The starting design is a helical minibinder of 74 residues, modelled with its third and fourth helices lying against bacterial cytidylate kinase and its first two adding further contacts. All structures and effects on binding described here are computational predictions, not measurements.

Target sequence: MKKCIITIGRQCGSGGHTIGKAVAEQLGVPFYDKKLVQIVAERSGLSAETVKREGEYSSTSLFNSVSTRGYSAYNASQRHDMVLPDQINAYQTELIKELAEKGSCVIVGRCADYILQDRHDCLHIFISGALTDRISRVIAEHGIAPATAESHVKSRDKKRGDYYKHITDHKWGLAENYDLCLNSSKLGIDRCVEIICNYCKSQ

Starting design: MNAFQKKIFRLQNEDREAEARKVLYEYAKELVEEYRNSDDKEEVKQQILLMVHLFAELFEDLPDDIKEKVESIL

Modelled complex:
Amino acid sequence: MKKCIITIGRQCGSGGHTIGKAVAEQLGVPFYDKKLVQIVAERSGLSAETVKREGEYSSTSLFNSVSTRGYSAYNASQRHDMVLPDQINAYQTELIKELAEKGSCVIVGRCADYILQDRHDCLHIFISGALTDRISRVIAEHGIAPATAESHVKSRDKKRGDYYKHITDHKWGLAENYDLCLNSSKLGIDRCVEIICNYCKSQ
Amino acid sequence: MNAFQKKIFRLQNEDREAEARKVLYEYAKELVEEYRNSDDKEEVKQQILLMVHLFAELFEDLPDDIKEKVESIL
Repeated sequence: MKKCIITIGRQCGSGGHTIGKAVAEQLGVPFYDKKLVQIVAERSGLSAETVKREGEYSSTSLFNSVSTRGYSAYNASQRHDMVLPDQINAYQTELIKELAEKGSCVIVGRCADYILQDRHDCLHIFISGALTDRISRVIAEHGIAPATAESHVKSRDKKRGDYYKHITDHKWGLAENYDLCLNSSKLGIDRCVEIICNYCKSQ
Repeated sequence: MNAFQKKIFRLQNEDREAEARKVLYEYAKELVEEYRNSDDKEEVKQQILLMVHLFAELFEDLPDDIKEKVESIL
């Protein structure tokens, strides 16, 4: 199989994480979702001890940067001067590019489709689903109370969209951002996995 | 990383989101209590800020009572 880096954007409750994990398992490649944040925290020293040390030398500066909003435009080569959320985003971007250089993998979210958009060895996917199906999935699989499940799904999608717009200046979930958009409610999880894997194997 | 952070990441990597949310709830409760009792409130505030950044989506799913307490500190 030729090198294939699969990025997965997804609506809350669409099964995108499940699809991505199954694709990674079937192809025998690494899977990255929440693990990206863990790796960044481990590599960058963003532990309780690291935060305390930064507070001792620049705590007033760090707090002012977080509250002023004006420092987020600083370039990535000056990471030590950036606010904490921008530092995390910069490390995540660098890690995503590094993982793409190393080999085939599956990466969920984190604007990976945008970060890797200029590569020729990627497959950029978006997973959608019917609202009623997505509500049912978060109740069944994520332990979200039925009474709040609809607002939970809508709120999560809005926040993912806002984050994506902030990072990329593009609208999250538009078909033109991706190579392939799949509706998991219509296709089912297994068929989505099959379609993605068959594309990568045929390359 | 401290014991709470390690446990939450492990549970998330194992697709045990509901359990991870419960552990985050307990972690947030302990930090809020530590903030109230600490001689070094700024140090605890920094730990709370880190918790929110590491687990942003999971934190949003917590009950309003603890979210409001955390937000009032930050």

The binder's third helix makes largely nonpolar contacts: Leu50 rests on target Leu46, Ser47 and Val51, and His53 on target Pro85 and Ile88. On its fourth helix, the acidic Glu57, Glu60 and Asp61 face a basic target patch of Lys34, Arg156, Lys159 and Arg160. Each variant is made from, and compared with, the parent sequence, meaning the best design up to that point.

## Variant 1: E43Y and Q46I

Grafting E43Y and Q46I onto the parent sequence greatly loosens its predicted grip on the target. In the parent, binder Glu43 forms a salt bridge with target Lys52, and binder Gln46 lies against target Val51 and Phe63. The variant cannot be placed reliably on the target, and neither mutation can be blamed individually. Both are dropped.

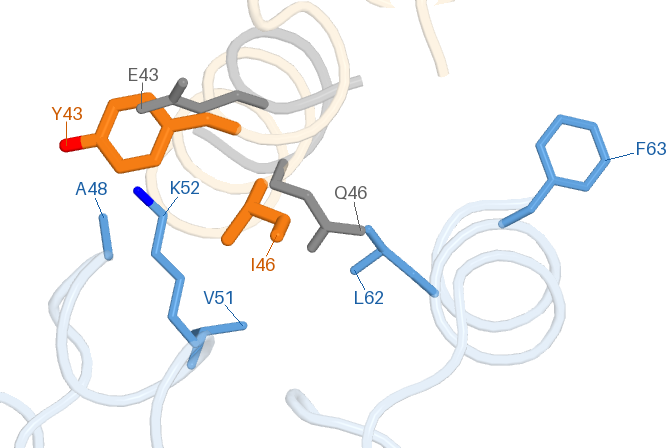
Q46I and E43Y, with old side chains in gray, new ones in orange and target residues, including Val51, Lys52 and Phe63, in blue. Here and below, any dashes link polar atoms that lie close in one sampled model; some don't hold up in repeat predictions, and the text doesn't count them.

## Variant 2: E17Y

The predicted effect of E17Y on binding is roughly neutral. Glu17, on the binder's second helix, has no steady partner, whereas tyrosine reaches target His142. The binder shifts, gaining a contact with target Ser47 but losing packing against His17 and Val51, so gains and losses may cancel. The parent sequence stands.

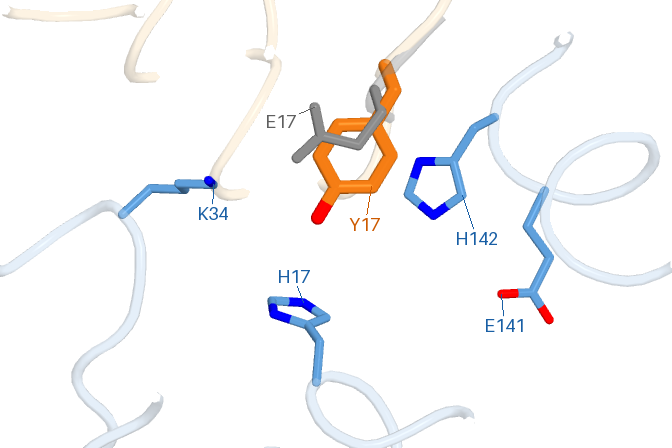
E17Y beside target His17, Glu141 and His142.

## Variant 3: D15N

In the presence of D15N, modelled binding appears diminished. Asp15, in a binder loop, forms a hydrogen bond to target His17 and a salt bridge with target Lys21. Asparagine is similar in shape but uncharged, so losing the salt bridge is a plausible cause, although the variant's placement is too uncertain to confirm it. Asp15 stays.

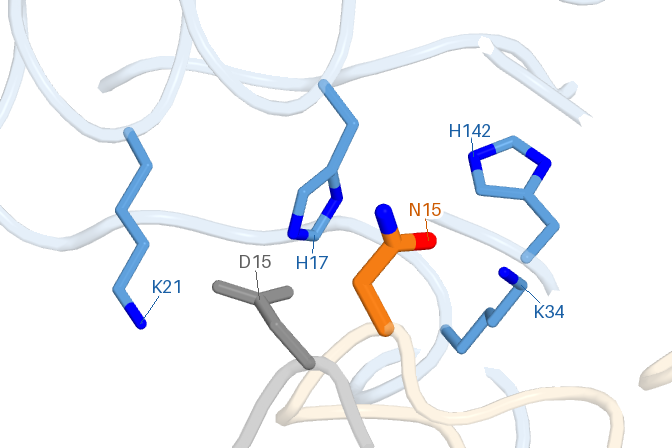
D15N beside target His17 and Lys21.

## Variant 4: E17Y and E43K

Adding E17Y and E43K together improves the predicted grip. Binder Tyr17 again meets target His142, while Lys43 gives up the salt bridge to target Lys52 and finds no steady partner. Elsewhere, binder Leu50 gains contact with target Leu84, while packing against target His17 and a hydrogen bond to target Gly143 are lost.

Since E17Y alone is neutral, E43K seems to make the difference, by itself or with the tyrosine, though its own contacts do not explain why. Both mutations enter the parent sequence.

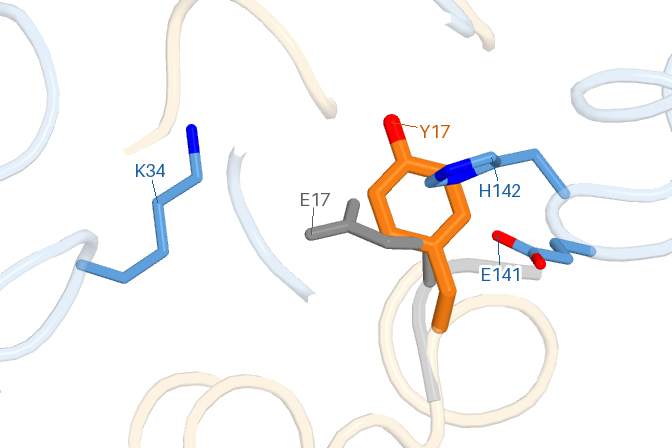
E17Y with target Lys34, Glu141 and His142.

## Variant 5: E42M

The computed effect of E42M is a large reduction in binding. Glu42, on the binder's third helix, only grazes target Tyr57, and the methionine variant has no dependable bound structure. So slight a contact does not account for the loss. Glu42 is retained.

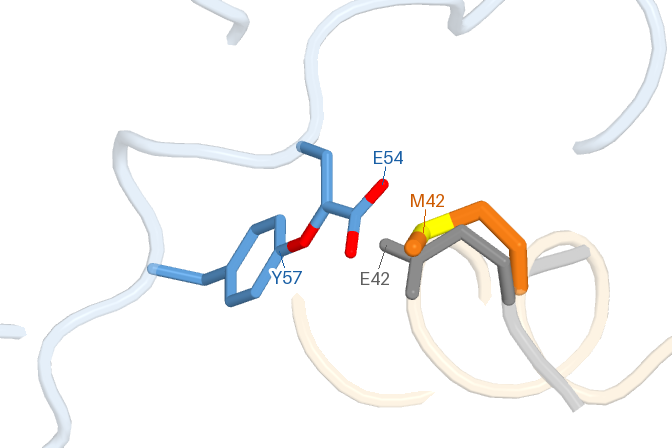
E42M, laid onto the parent's pose, near target Glu54 and Tyr57.

## Variant 6: H53Y

With H53Y, predicted binding appears sharply diminished. Binder His53 sits against target Pro85 and Ile88, and the larger tyrosine ring may not fit there. This remains an inference, because the variant settles into no clear position. The mutation is discarded.

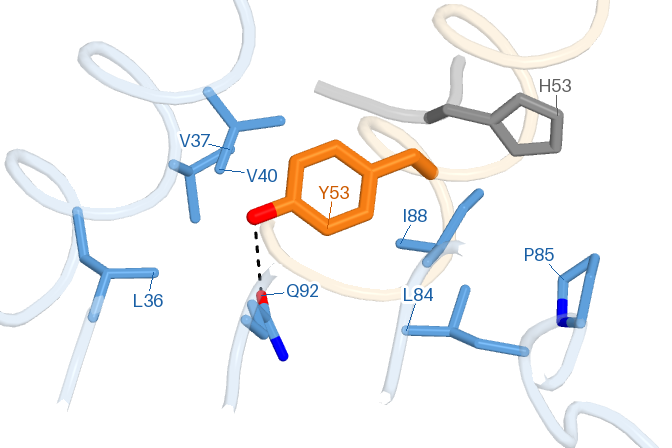
H53Y among target Leu84, Pro85 and Ile88.

## Variant 7: Q46Y

Grafting Q46Y onto the parent sequence tightens its modelled grip. Binder Gln46 touches target Val51, whereas tyrosine hydrogen-bonds to the backbone of target Leu46 and leans on target Leu84. The binder shifts, bringing its Leu54 onto target Ala41 while giving up contacts with target Gln38 and Ala48. Tyrosine probably suits this site because it offers both a ring for nonpolar packing and a hydroxyl for hydrogen bonding. Q46Y is carried forward.

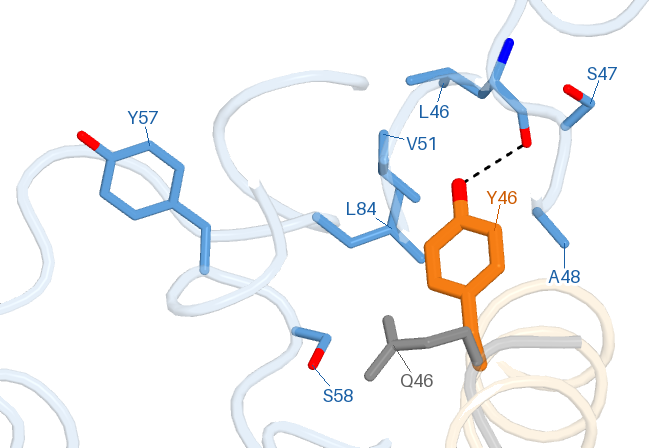
Q46Y with target Leu46, Val51 and Leu84.

## Variant 8: E60D

Judged against the parent sequence, E60D brings a large reduction in predicted binding. Binder Glu60 forms salt bridges with target Arg156 and Lys159. Aspartate keeps the charge but is one methylene shorter, which may matter in this parent's particular orientation. The variant yields no trustworthy complex in which to check this, and Glu60 stays.

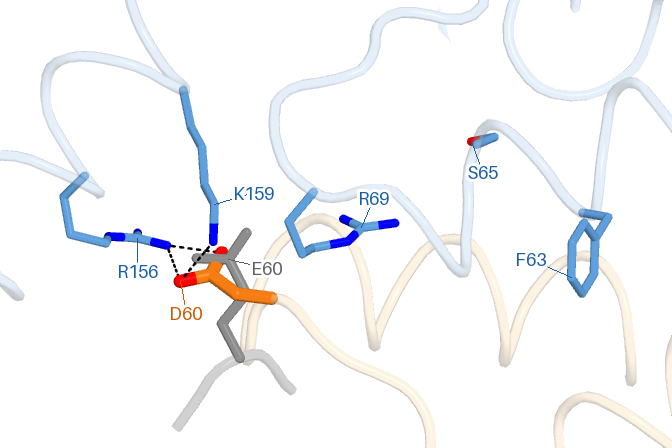
E60D beside target Arg156 and Lys159.

## Variant 9: F9I

In the presence of F9I, computed binding appears much weaker. Phe9, on the binder's first helix, lies across target Val37 and Gln38. The smaller, branched isoleucine probably cannot cover that surface as a flat ring does, though its own contacts remain undetermined. Phe9 is kept.

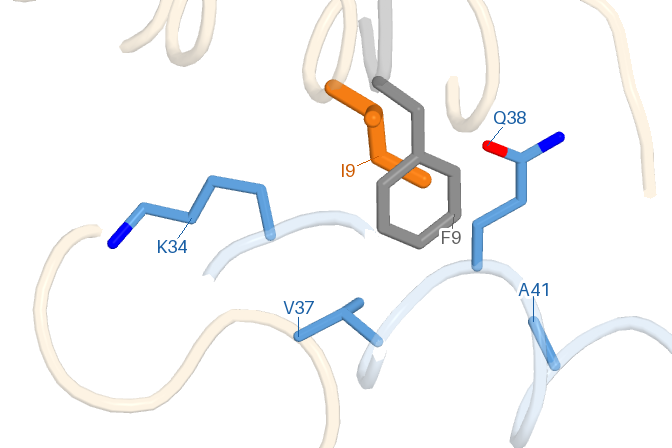
F9I next to target Val37 and Gln38.

## Variant 10: L54Y and E57W

Introducing L54Y and E57W greatly loosens the predicted grip. Binder Leu54 contacts target Val37 and Ala41, and binder Glu57 forms salt bridges with target Lys34, Arg156 and Arg160. The variant has no reliable placement. Crowding by the large rings or loss of the charge could be responsible, and neither mutation is kept.

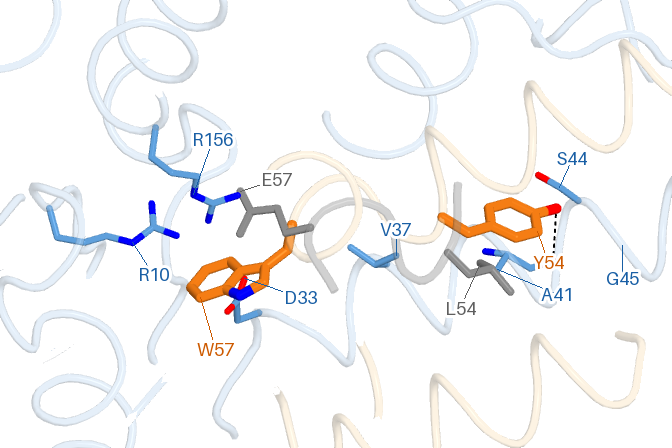
E57W and L54Y with target Val37, Ala41 and Arg156.

## Variant 11: L49E

The predicted effect of L49E on binding is an improvement. Leu49, on the binder's third helix, touches target Leu62 and Leu84, while glutamate keeps only the Leu84 contact. The binder shifts, and its Asp61 loses contact with target Ile144. No new salt bridge appears, so the contacts leave the gain unexplained. L49E joins the parent sequence.

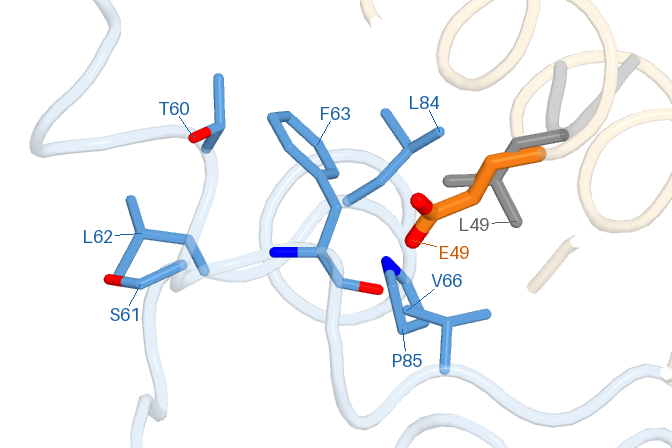
L49E near target Leu62 and Leu84.

## Variant 12: E49D and E60D

With E49D and E60D, modelled binding appears essentially unaffected. Binder Asp49 still touches target Leu84, and binder Asp60 keeps the salt bridges to target Arg156 and Lys159. The binder moves, and its His53 loses contact with Leu84. The contrast with variant 8 suggests that tolerance of the shorter acid at position 60 depends on context, perhaps on how position 49 seats the binder. The parent sequence is unchanged.

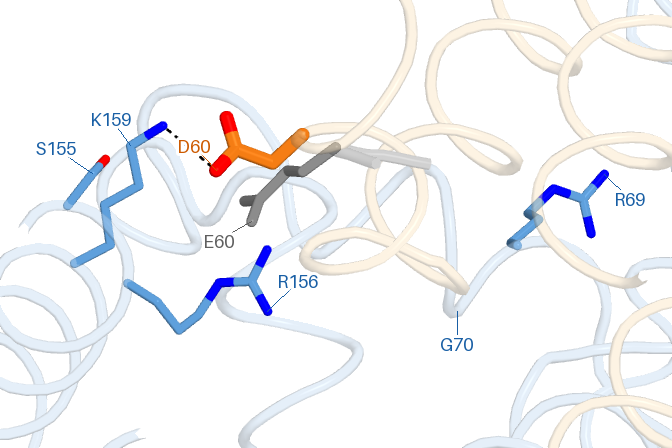
E60D with target Ser155, Arg156 and Lys159.

## Variant 13: L54V and L74N

Grafting on L54V and L74N severely weakens the computed grip. Binder Leu54 rests on target Ala41, whereas the terminal Leu74 has no lasting target contact. Valine may fall short of Ala41, or asparagine may disturb the binder's own packing, but the variant's structure is uncertain and the mutations are not tested separately. Both leucines stay.

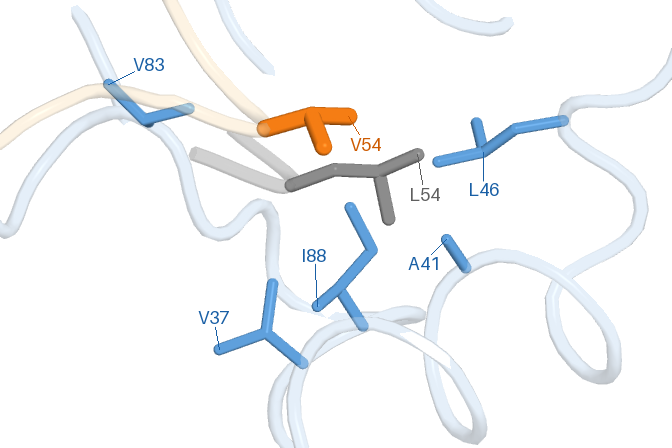
L54V near target Val37 and Ala41.

## Variant 14: D15S

The effect of D15S is a large reduction in predicted binding. In the parent, binder Asp15 still engages target His17 and Lys21; with serine, no well-defined complex emerges. Serine, like asparagine, can form hydrogen bonds but not a salt bridge, which strengthens the inference that charge matters here. Asp15 is retained.

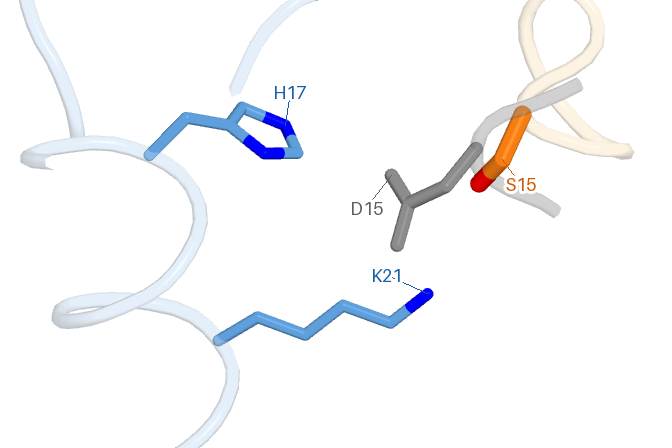
D15S facing target His17 and Lys21.

## Variant 15: Y17E and Y46R

In the presence of Y17E and Y46R, predicted binding appears diminished. Binder residue 17 leaves target His142 and only brushes target Lys34. Binder Arg46 lies against the like-charged target Lys52, replacing the tyrosine's contacts with target Leu46, Glu49 and Leu84. The shifted binder regains a hydrogen bond to the backbone of target Gly143, apparently too little compensation. Either mutation could contribute to the loss, and both tyrosines stay.

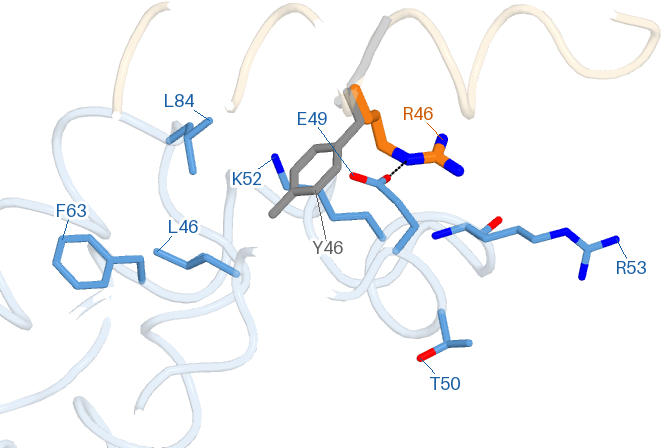
Y46R with target Leu46, Glu49, Lys52 and Leu84.

## Variant 16: H53I and E57D

Adding H53I and E57D greatly loosens the modelled grip. Binder Ile53 keeps the histidine's contacts with target Leu84 and Pro85 and adds Ile88. Binder Asp57 holds the salt bridges to target Lys34 and Arg156 but no longer reaches Arg160. That loss may outweigh new contacts elsewhere with target Ser47 and His152, although a cost from H53I cannot be excluded. Neither mutation is adopted.

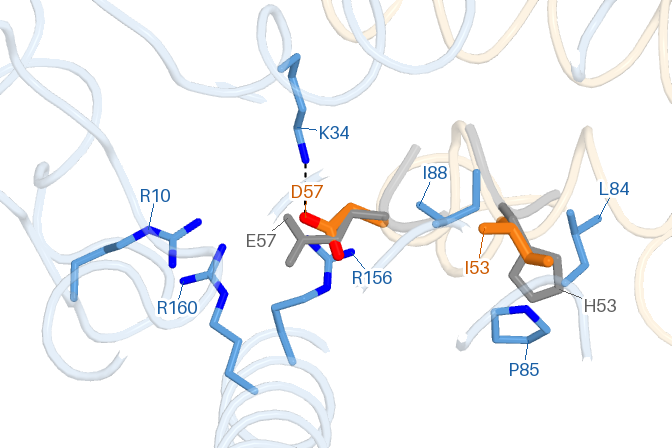
E57D and H53I with target Lys34, Leu84, Pro85, Ile88, Arg156 and Arg160.

## What the target asks of a binder

The best design carries E17Y, E43K, Q46Y and L49E, and is predicted to bind far better than the starting design.

Final sequence: MNAFQKKIFRLQNEDRYAEARKVLYEYAKELVEEYRNSDDKEKVKYQIELMVHLFAELFEDLPDDIKEKVESIL

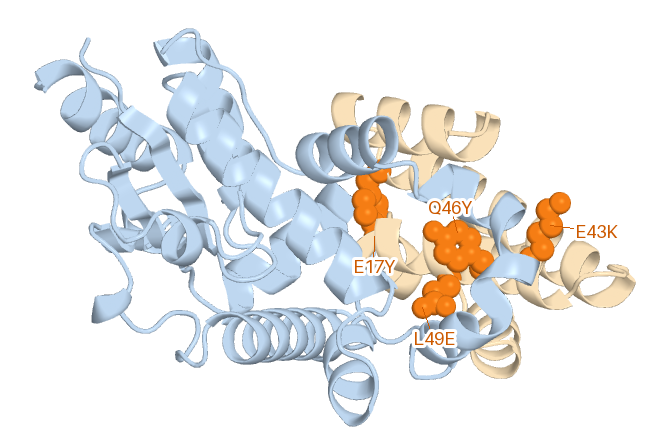
The whole final complex, with the target in pale blue, the binder in pale orange and side chains that differ from the start as orange spheres.

The predictions favor acidic binder residues opposite the target's basic ones: Asp15 for Lys21, Glu57 for Lys34, Arg156 and Arg160, and Glu60 for Arg156 and Lys159. For packing, they favor an aromatic Phe9 over target Val37 and Gln38, and Tyr46, which both touches target Leu84 and bonds to the target backbone. Binder Leu50, His53 and Leu54 complete this surface. Glutamate is preferred to leucine at binder position 49, and Lys43 is favored alongside Tyr17, for reasons the contacts do not establish.

In the binder, the predictions argue against neutral residues at 15, isoleucine at 9, methionine at 42 and tyrosine at 53. Changes at 54 and 57 also fare poorly, though they are tested only in paired mutations, and shortening Glu60 is tolerated in one background but costly in another.